# Substitutions in a nanobody directed at a Spo0A C-terminal domain

The nanobody covers a largely helical patch on its target, a sporulation initiation factor Spo0A C-terminal domain-containing protein from Desulfosporosinus. On this surface, valine, alanine, threonine and methionine side chains lie alongside charged ones, including a lysine, two glutamates and an arginine in a loop. All structures and outcomes described here come from structure prediction, and none has been measured in a binding experiment.

Target sequence: MEKLDQFDLEVINALRELEIPVHLRGYEYIKTTMKVIKSNPKAIQRVIKLYETIAEMEDTTPSRVERGIRHALESAESDFLTQKKVLGTDRKLTNSEFLATLAEVVRVKLAGVA

Starting nanobody sequence: QVQLVESGGGLVRTGGSLRLSCAASGSTSSILSRKWYRQAPGLQREWIATIYHWGVTKYASSVEGRFTGSRENEETVYLYLNNLEPEDTAVYYCEVRTSTRPGGYWGQGTQVTVSS

Co-folded model of the target and the binder:
């Protein structure tokens, strides 16, 4: 198992607050995707290649990665007020918008800007 | 099509270091990852590291902490071998995985020999 840094822990905290079910494959896909975005923030600009890479890392297909993430987000049990608190928006987000927004929120928290 | 050349092998003393290179040419924009393997005489080929396109790396437990993979650019990745022991003696191979082919592309290998 890889060590978790502060970025990884803040991602996990956000997913917990959003009540994304931990047993879903999409929960794991989100965590893996955030590790890639942590390492290379520009990865979110090439979503097709990003999903291809996550699919290789998780031994699955890009379409299953996309669908898994979407299902996990749709299965979140938190309300829109919680989403606004955690993500800064109550607008329904696509997968890529969610991933980009979460990365921004975590980076701002770690930079100490509140 | 992707062509690969591994290089950087050689003879080093125990405790020494080497930098292996995996240089790709051809249709390199389709590359998803590079995997390093090694094979000592009489043993099965062993996966040792994966370097994904975006720079994320994974290592086998046998080399973690001693070997470091890095992506230099779209064409070239390195594997840094530190604190080498005689048991690290093997031919080291790079496999390229692409989005356009279910199988991988392999290089010819580069020999690493660690003397006591």
């Amino acid at each position: 198992m890889e060590k978790l840094d502060q970025f990884d822990l803040e991602v996990i905290n956000a997913l917990r607050e959003l009540e994304i079910p931990v047993h879903l494959r999409g929960y794991e896909y989100i965590k893996t995707t955030m590790k890639v975005i942590k390492s290379n923030p520009k990865a979110i600009q090439r979503v097709i290649k990003l999903y291809e890479t996550i699919a290789e890392m998780e031994d699955t297909t890009p379409s299953r990665v996309e669908r898994g993430i979407r299902h996990a987000l749709e299965s979140a049990e938190s309300d829109f007020l919680t989403q606004k608190k955690v993500l800064g928006t109550d607008r329904k987000l696509t997968n890529s918008e969610f991933l980009a927004t979460l990365a921004e929120v975590v980076r701002v928290k770690l930079a100490g800007v509140a | 099509q992707v062509q690969l050349v591994e290089s950087g092998g050689g003879l080093v003393r125990t405790g020494g270091s080497l930098r292996l290179s995996c240089a790709a040419s051809g249709s390199t924009s389709s590359i998803l990852s590079r995997k390093w393997y090694r094979q000592a005489p009489g043993l099965q080929r062993e996966w040792i590291a994966t370097i994904y396109h975006w720079g994320v790396t994974k290592y086998a437990s046998s080399v973690e902490g001693r070997f470091t993979g890095s992506r230099e650019n779209e064409e070239t990745v390195y594997l840094y071998l530190n604190n080498l022991e005689p048991e690290d003696t093997a031919v080291y191979y790079c496999e390229v995985r692409t989005s356009t082919r279910p199988g991988g592309y392999w290089g010819q290998g580069t020999q690493v020999t660690v003397s006591s």

Residues are numbered sequentially along each chain, not by an antibody scheme. In the starting model, the binder's CDR1 loop meets target Lys49, Glu52 and Glu56, while CDR2 reaches target Val36, Asn40, Ala43, Arg46, Lys49, Thr53, Glu56 and Met57. Each mutant is made from, and compared with, the best design so far, called the parent.

1. The first substitution is His53 to Ile in CDR2, where the histidine rests against target Lys49. The change is predicted to be neutral, and the parent is kept. Isoleucine also lies against Lys49, but the backbone of binder Ile31 loses its hydrogen bond to that lysine. Either side chain seems able to cover the hydrocarbon part of the lysine.

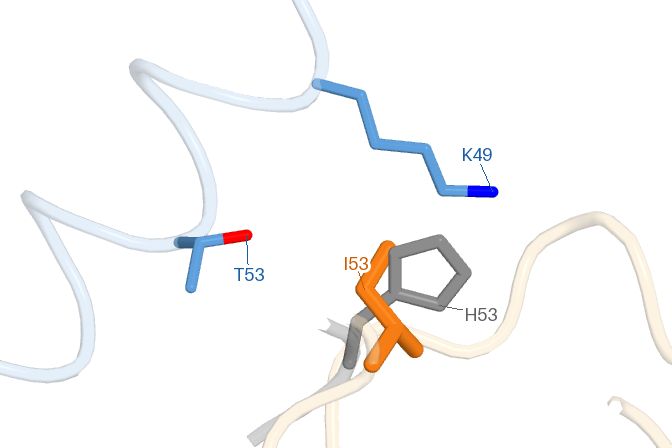
His53 to Ile near target Lys49 and Thr53, with the old side chain in gray, the new one in orange and target residues in blue. The close-ups each come from a single predicted structure, whose polar contacts are dashed; the text goes by what most predictions agree on, which may be fewer bonds.

2. Binder Leu32, which lies against target Lys49 and Glu52 from CDR1, is changed to His. This mutant is a poorer predicted binder and is set aside. It cannot be placed reliably on the target, so its contacts are unknown. Leucine probably fits the carbon stems of these charged residues better than a flat, polar ring does.

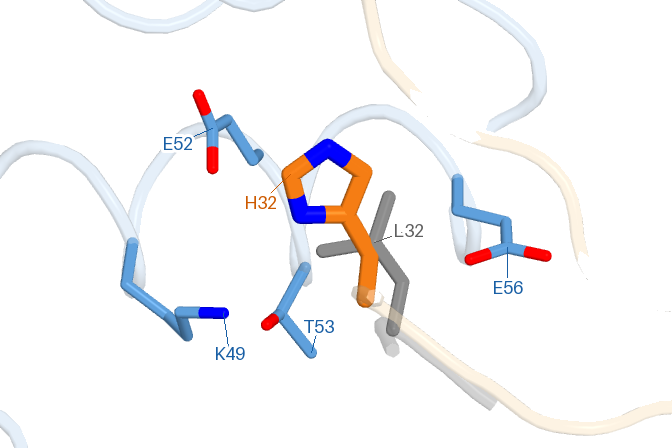
Leu32 to His, with target Lys49, Glu52, Thr53 and Glu56.

3. In CDR3, Ser99 to Val replaces a residue that only grazes target Glu52. The modelled interaction gets weaker, and serine stays. No dependable arrangement of the complex emerges. So slight a contact hardly explains the loss, although a branched, nonpolar group may sit less comfortably than a small hydroxyl beside a carboxylate.

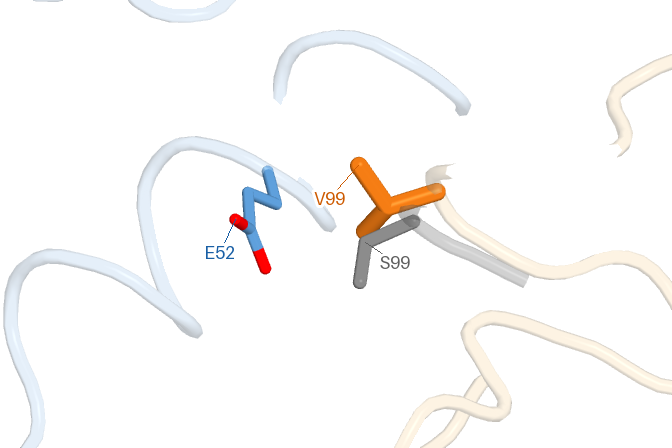
Ser99 to Val, with target Glu52.

4. Tyr52 to Gln alters a CDR2 residue that lies across target Thr53, Glu56 and Met57. The substitution is expected to reduce affinity and is not kept. The mutant's position on the target is uncertain. Glutamine can form hydrogen bonds, but it lacks the broad ring that presumably suits the methionine and the threonine methyl group.

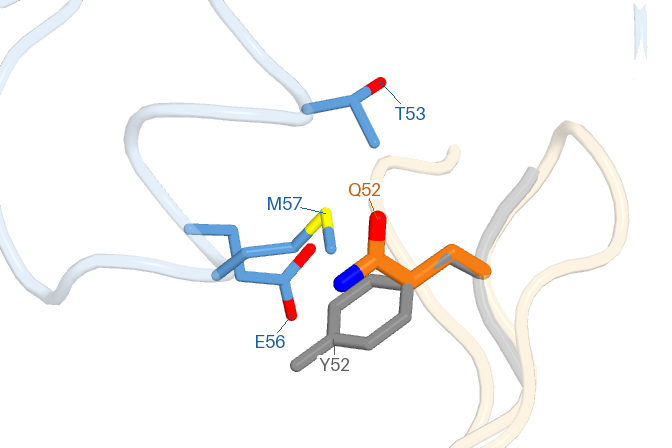
Tyr52 to Gln, overlaid on the parent's pose, with target Thr53, Glu56 and Met57.

5. Binder Lys35 in CDR1, in marginal contact with target Glu56, becomes Asp. The charge reversal is predicted to weaken binding, so lysine is retained. The model offers no trustworthy contacts for the mutant. A likely cause is electrostatic, since a negative charge now replaces a positive one near the target glutamate.

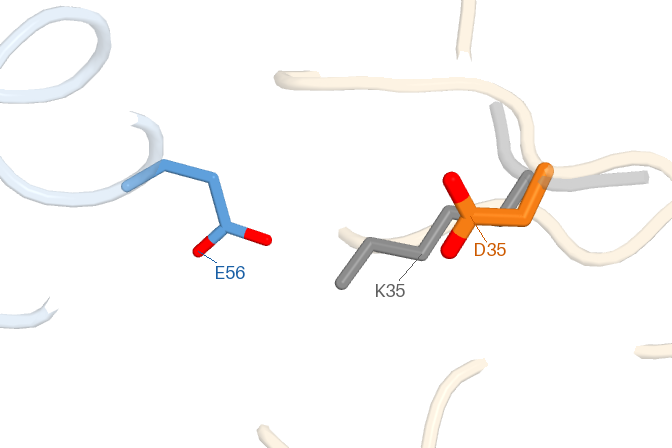
Binder Lys35 to Asp, with target Glu56.

6. Tyr52 to Thr puts a short, branched side chain where the binder's ring meets target Thr53, Glu56 and Met57. The change is predicted to be deleterious, and the parent stands. The complex is too uncertain to interpret. Since glutamine and threonine both fall short, the size and flat face of tyrosine probably matter more than polarity alone.

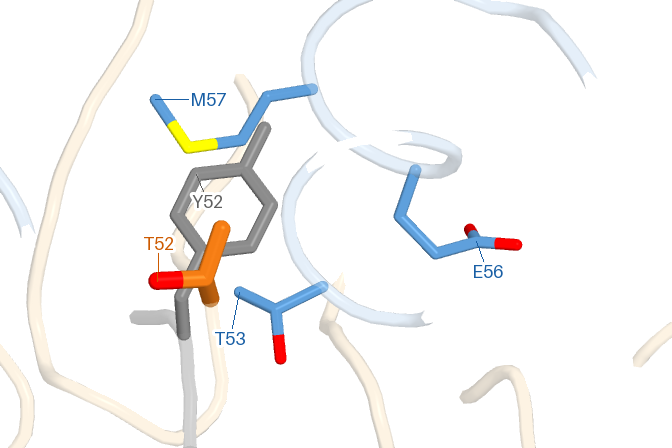
Tyr52 to Thr, with target Thr53, Glu56 and Met57.

7. Ser33 to Ala removes a CDR1 hydroxyl that hydrogen-bonds to target Glu56. The substitution is predicted to strengthen binding, and this mutant becomes the parent. Alanine scarcely reaches Glu56, but binder Arg97 now forms a salt bridge with that glutamate, and binder Val56 gains contact with target Met57. Removing the hydroxyl may free the carboxylate for a charged partner, so that a lost hydrogen bond is repaid elsewhere.

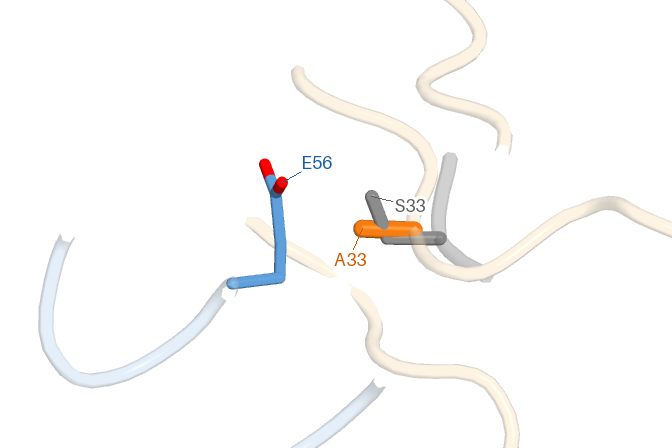
Ser33 to Ala, with target Glu56.

8. This mutant combines Ser30 to Met in CDR1 with Arg97 to Val in CDR3. The serine brushes target Lys49, while the arginine lies along target Glu56 and pairs with its charge. The modelled interaction gets much weaker, and neither substitution is kept. No reliable binding geometry is found. Loss of the salt bridge is a plausible cause, but the effects of the two changes cannot be separated.

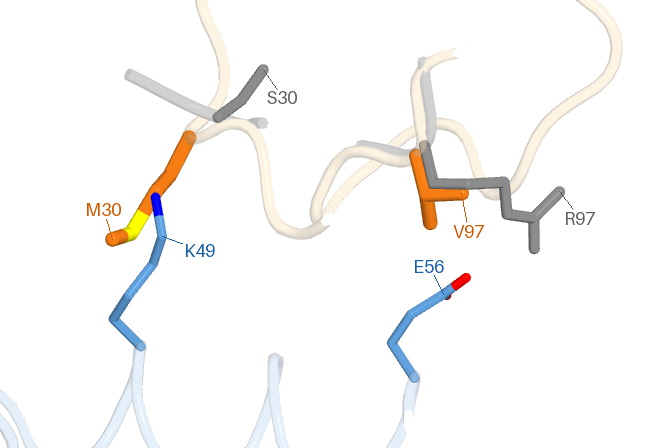
Arg97 to Val and Ser30 to Met, overlaid on the parent's pose, with target Lys49 and Glu56.

9. Trp54 to Lys replaces a CDR2 residue that contacts target Val36, Asn40, Ala43, Arg46, Lys49 and Thr53, and hydrogen-bonds to the last of these. The mutant is a far poorer predicted binder and is discarded. Its placement on the target is unresolved. A slender lysine probably cannot fill the space left by the ring, and it brings positive charge toward target Arg46 and Lys49.

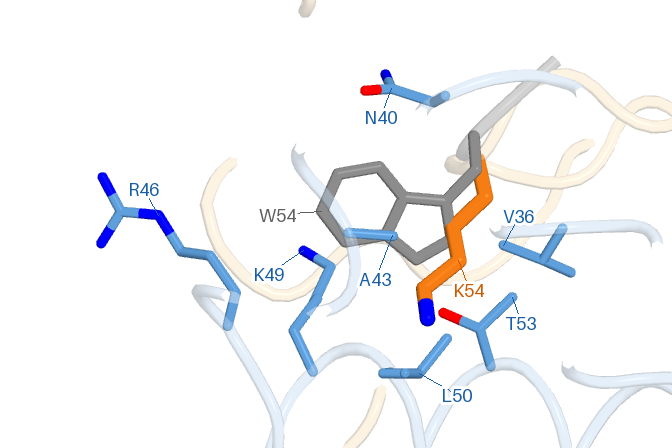
Trp54 to Lys, overlaid on the parent's pose, with target Val36, Asn40, Ala43, Arg46, Lys49, Leu50 and Thr53.

10. Binder Ala33, just within reach of target Glu56, is changed to Leu. This is expected to reduce affinity sharply, so alanine remains. The new contacts cannot be assigned with confidence. Leucine may crowd the space where binder Arg97 meets the glutamate, which suggests that alanine is favored more for its small size than for its hydrophobicity.

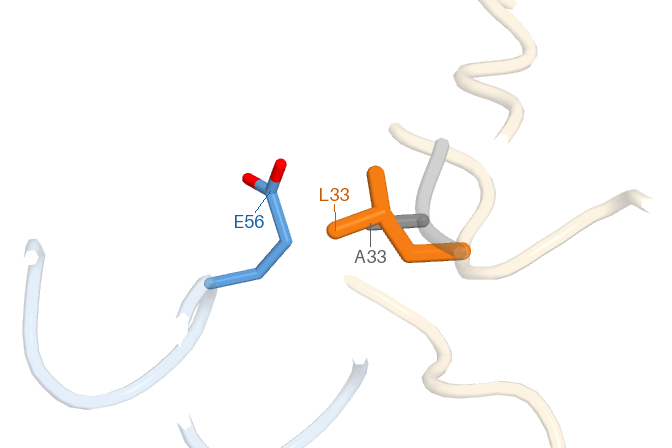
Ala33 to Leu, with target Glu56.

11. His53 to Ile is now made in the parent carrying Ala33, where the histidine still leans on target Lys49. The substitution is predicted to be beneficial and is carried forward. Isoleucine keeps the lysine contact, while binder Ile31 loses its backbone hydrogen bond to Lys49 and binder Tyr52 no longer touches target Glu56. These contacts do not explain the gain. The same change is neutral in mutant 1, so its value appears to depend on the residue at binder position 33.

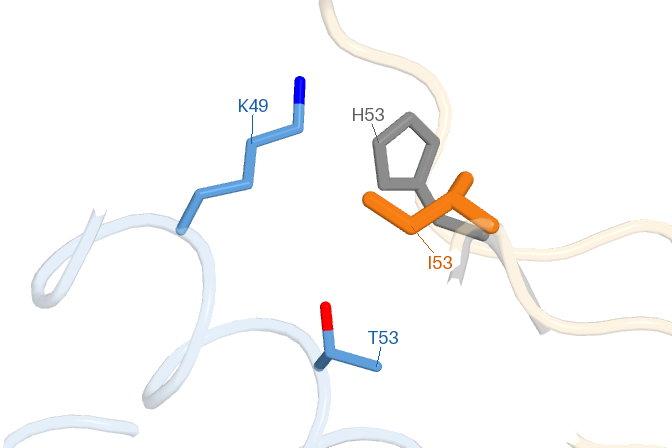
His53 to Ile, with target Lys49 and Thr53.

12. Leu32 to Tyr and Val56 to Ile enlarge two binder side chains together. The leucine contacts target Lys49 and Glu52, and the valine contacts target Val36 and Met57. The pair is predicted to weaken binding greatly and is dropped. The model does not settle on a credible complex. One or both sites may lack room for a larger residue, but neither substitution is tested alone.

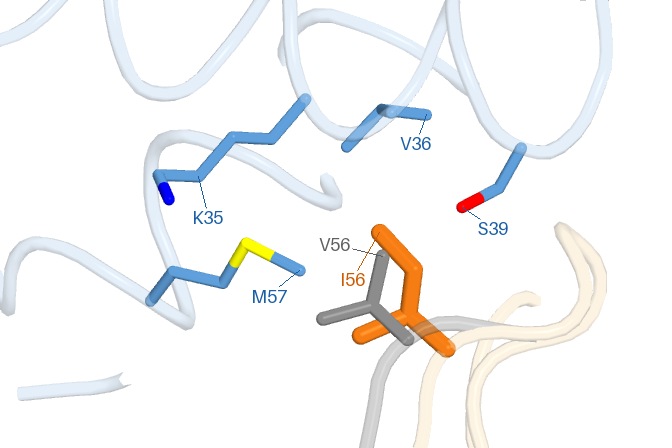
Binder Val56 to Ile, with target Lys35, Val36, Ser39 and Met57.

13. Ser99 to Glu changes a CDR3 residue that, in the current parent, sits against target Glu52. The substitution is predicted to be strongly deleterious, and serine is retained. The new glutamate makes no consistent target contact. Binder Tyr52 regains contact with target Glu56, but binder Arg97 loses its close packing there. Repulsion from target Glu52 may disturb the loop; together with the valine result, this suggests a preference for a small, uncharged residue.

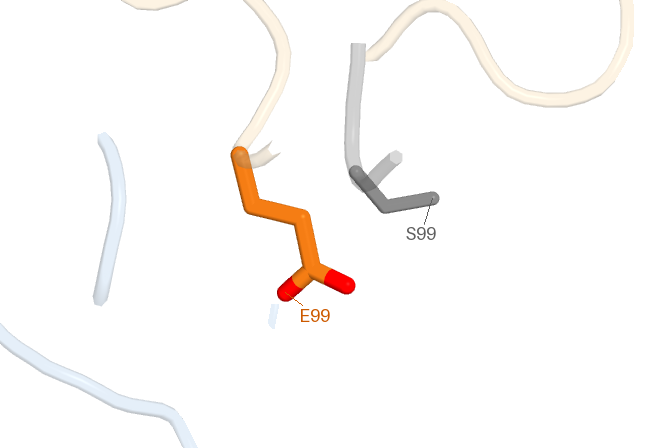
Ser99 to Glu, with the parent overlaid on the mutant's pose and no target residue near enough to be drawn.

14. Binder Trp54 is changed to Phe. In this parent the tryptophan touches target Val36, Asn40, Ala43, Lys49, Leu50 and Thr53, and makes a backbone hydrogen bond to target Ser39. The mutant is a better predicted binder and becomes the parent. Phenylalanine keeps the packing contacts and adds target Arg46, although the hydrogen bond disappears and binder Leu32 loses contact with Lys49. Given the lysine result, this site seems to favor an aromatic ring, with the smaller ring perhaps fitting more snugly.

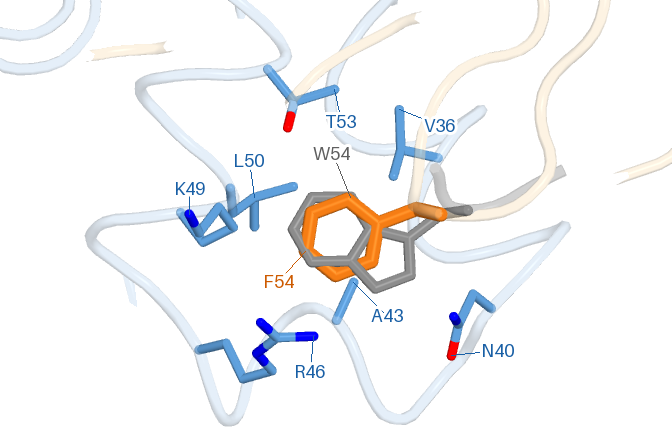
Trp54 to Phe, with target Val36, Asn40, Ala43, Arg46, Lys49, Leu50 and Thr53.

15. Ile53 to Glu introduces a charge where the binder's isoleucine rests on target Lys49. Predicted binding is essentially unchanged, and isoleucine stays. Glutamate preserves the lysine contact and forms a salt bridge with target Arg46, while binder Leu32 gains contact with target Glu56. The cost of taking water away from the charges may cancel their attraction. Histidine, isoleucine and glutamate all reach Lys49, so the position appears fairly tolerant.

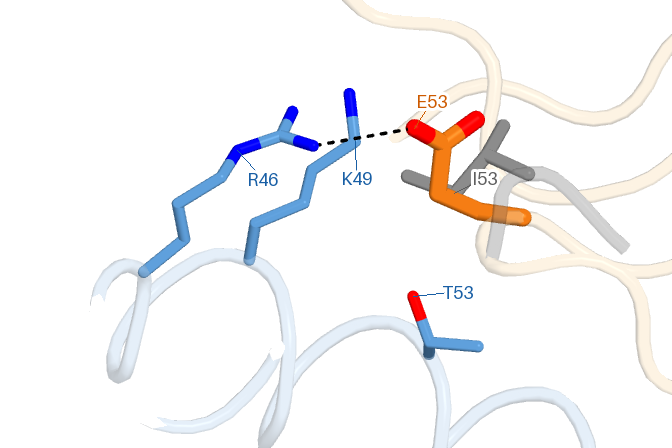
Ile53 to Glu, with target Arg46, Lys49 and Thr53.

16. Ala33 to Arg lengthens a CDR1 residue that has no persistent target contact in this parent. The modelled interaction becomes far weaker, and the mutant is rejected. The new arginine lies against target Glu56 and forms a salt bridge with it, but binder Arg97 loses its packing against the same residue. As with leucine, a large side chain here probably intrudes on a neighbor, at a cost that the new salt bridge does not cover.

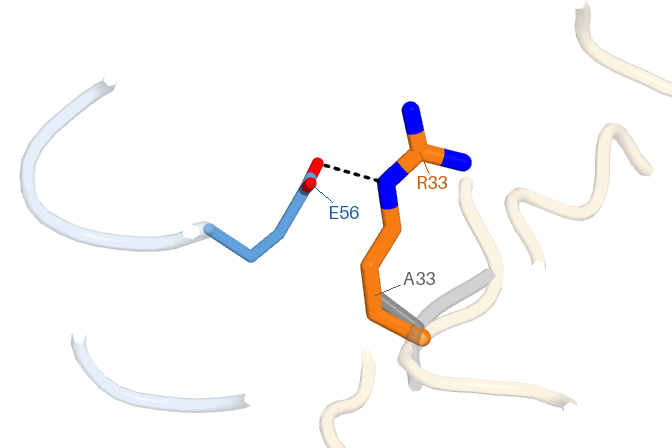
Ala33 to Arg, with target Glu56.

17. Arg34 to Gln and Lys35 to Arg are made together in the binder's CDR1. Arg34 has no stable contact with the target, whereas Lys35 by now forms a salt bridge with target Glu56. The pair is expected to enhance affinity, and both are kept. Gln34 likewise lacks a lasting target contact, and Arg35 maintains the bridge. Binder Ile31 regains its backbone hydrogen bond to target Lys49, binder Leu32 again touches that lysine, and framework Glu74 pairs with target Arg46. The loop may be seated more favorably, though neither substitution can be credited alone.

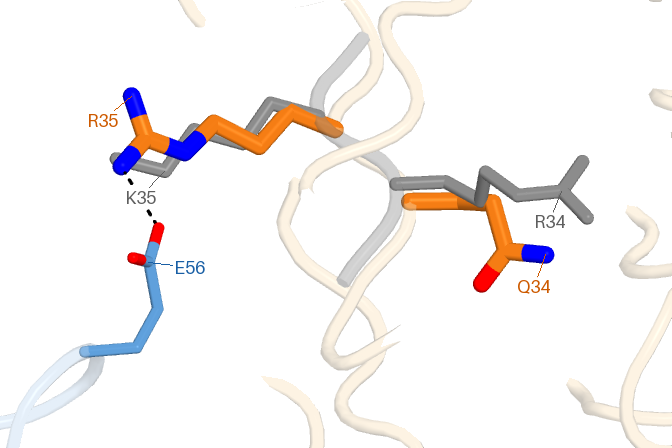
Binder Lys35 to Arg and Arg34 to Gln, with target Glu56.

Mutant 17 is the best design overall and a far better predicted binder than the starting nanobody, with a confidently modelled interface. It carries Ser33 to Ala, Arg34 to Gln, Lys35 to Arg, His53 to Ile and Trp54 to Phe.

Final nanobody sequence: QVQLVESGGGLVRTGGSLRLSCAASGSTSSILAQRWYRQAPGLQREWIATIYIFGVTKYASSVEGRFTGSRENEETVYLYLNNLEPEDTAVYYCEVRTSTRPGGYWGQGTQVTVSS

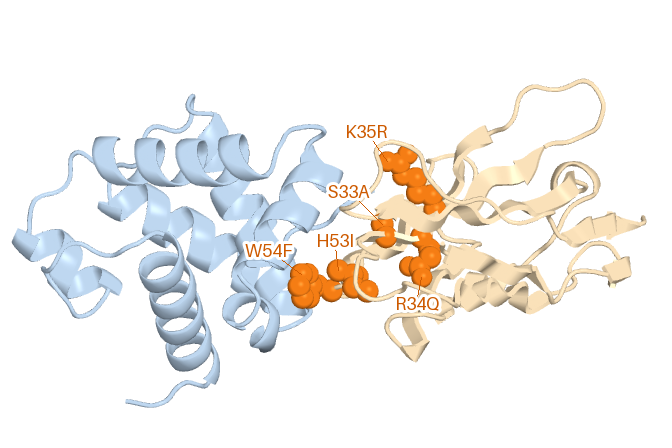
The whole final complex, with the target in pale blue, the binder in pale orange and side chains that differ from the start as orange spheres.

Against this target, the predictions favor aromatic and hydrophobic side chains in CDR2. Binder position 54 does best with phenylalanine, ahead of tryptophan, in the site lined by target Val36, Ala43, Leu50 and Thr53. Binder Tyr52 covers target Thr53 and Met57, and binder Val56 extends the nonpolar contact over target Val36 and Met57. Binder position 53 is more permissive, accepting isoleucine or glutamate about equally beside target Lys49.

Around this center, the predictions favor complementary charges with room to meet. Binder Arg35 and Arg97 pair with target Glu56, and alanine at binder position 33 appears to leave them space. Target Lys49 is held by the backbone of binder Ser29 and Ile31 and by the side chain of Leu32, which joins the small Ser99 against target Glu52. In the binder's framework, Glu74 pairs with target Arg46 and Glu64 hydrogen-bonds to the backbone of target Met1, although neither contact is tested by substitution.

The binder changes that the predictions disfavor are loss of the aromatic ring at 52 or 54, bulk at 33, aspartate at 35, histidine at 32, and valine or glutamate at 99. An added salt bridge is not enough to improve predicted binding, and it is best avoided where it displaces a contact that the binder already makes.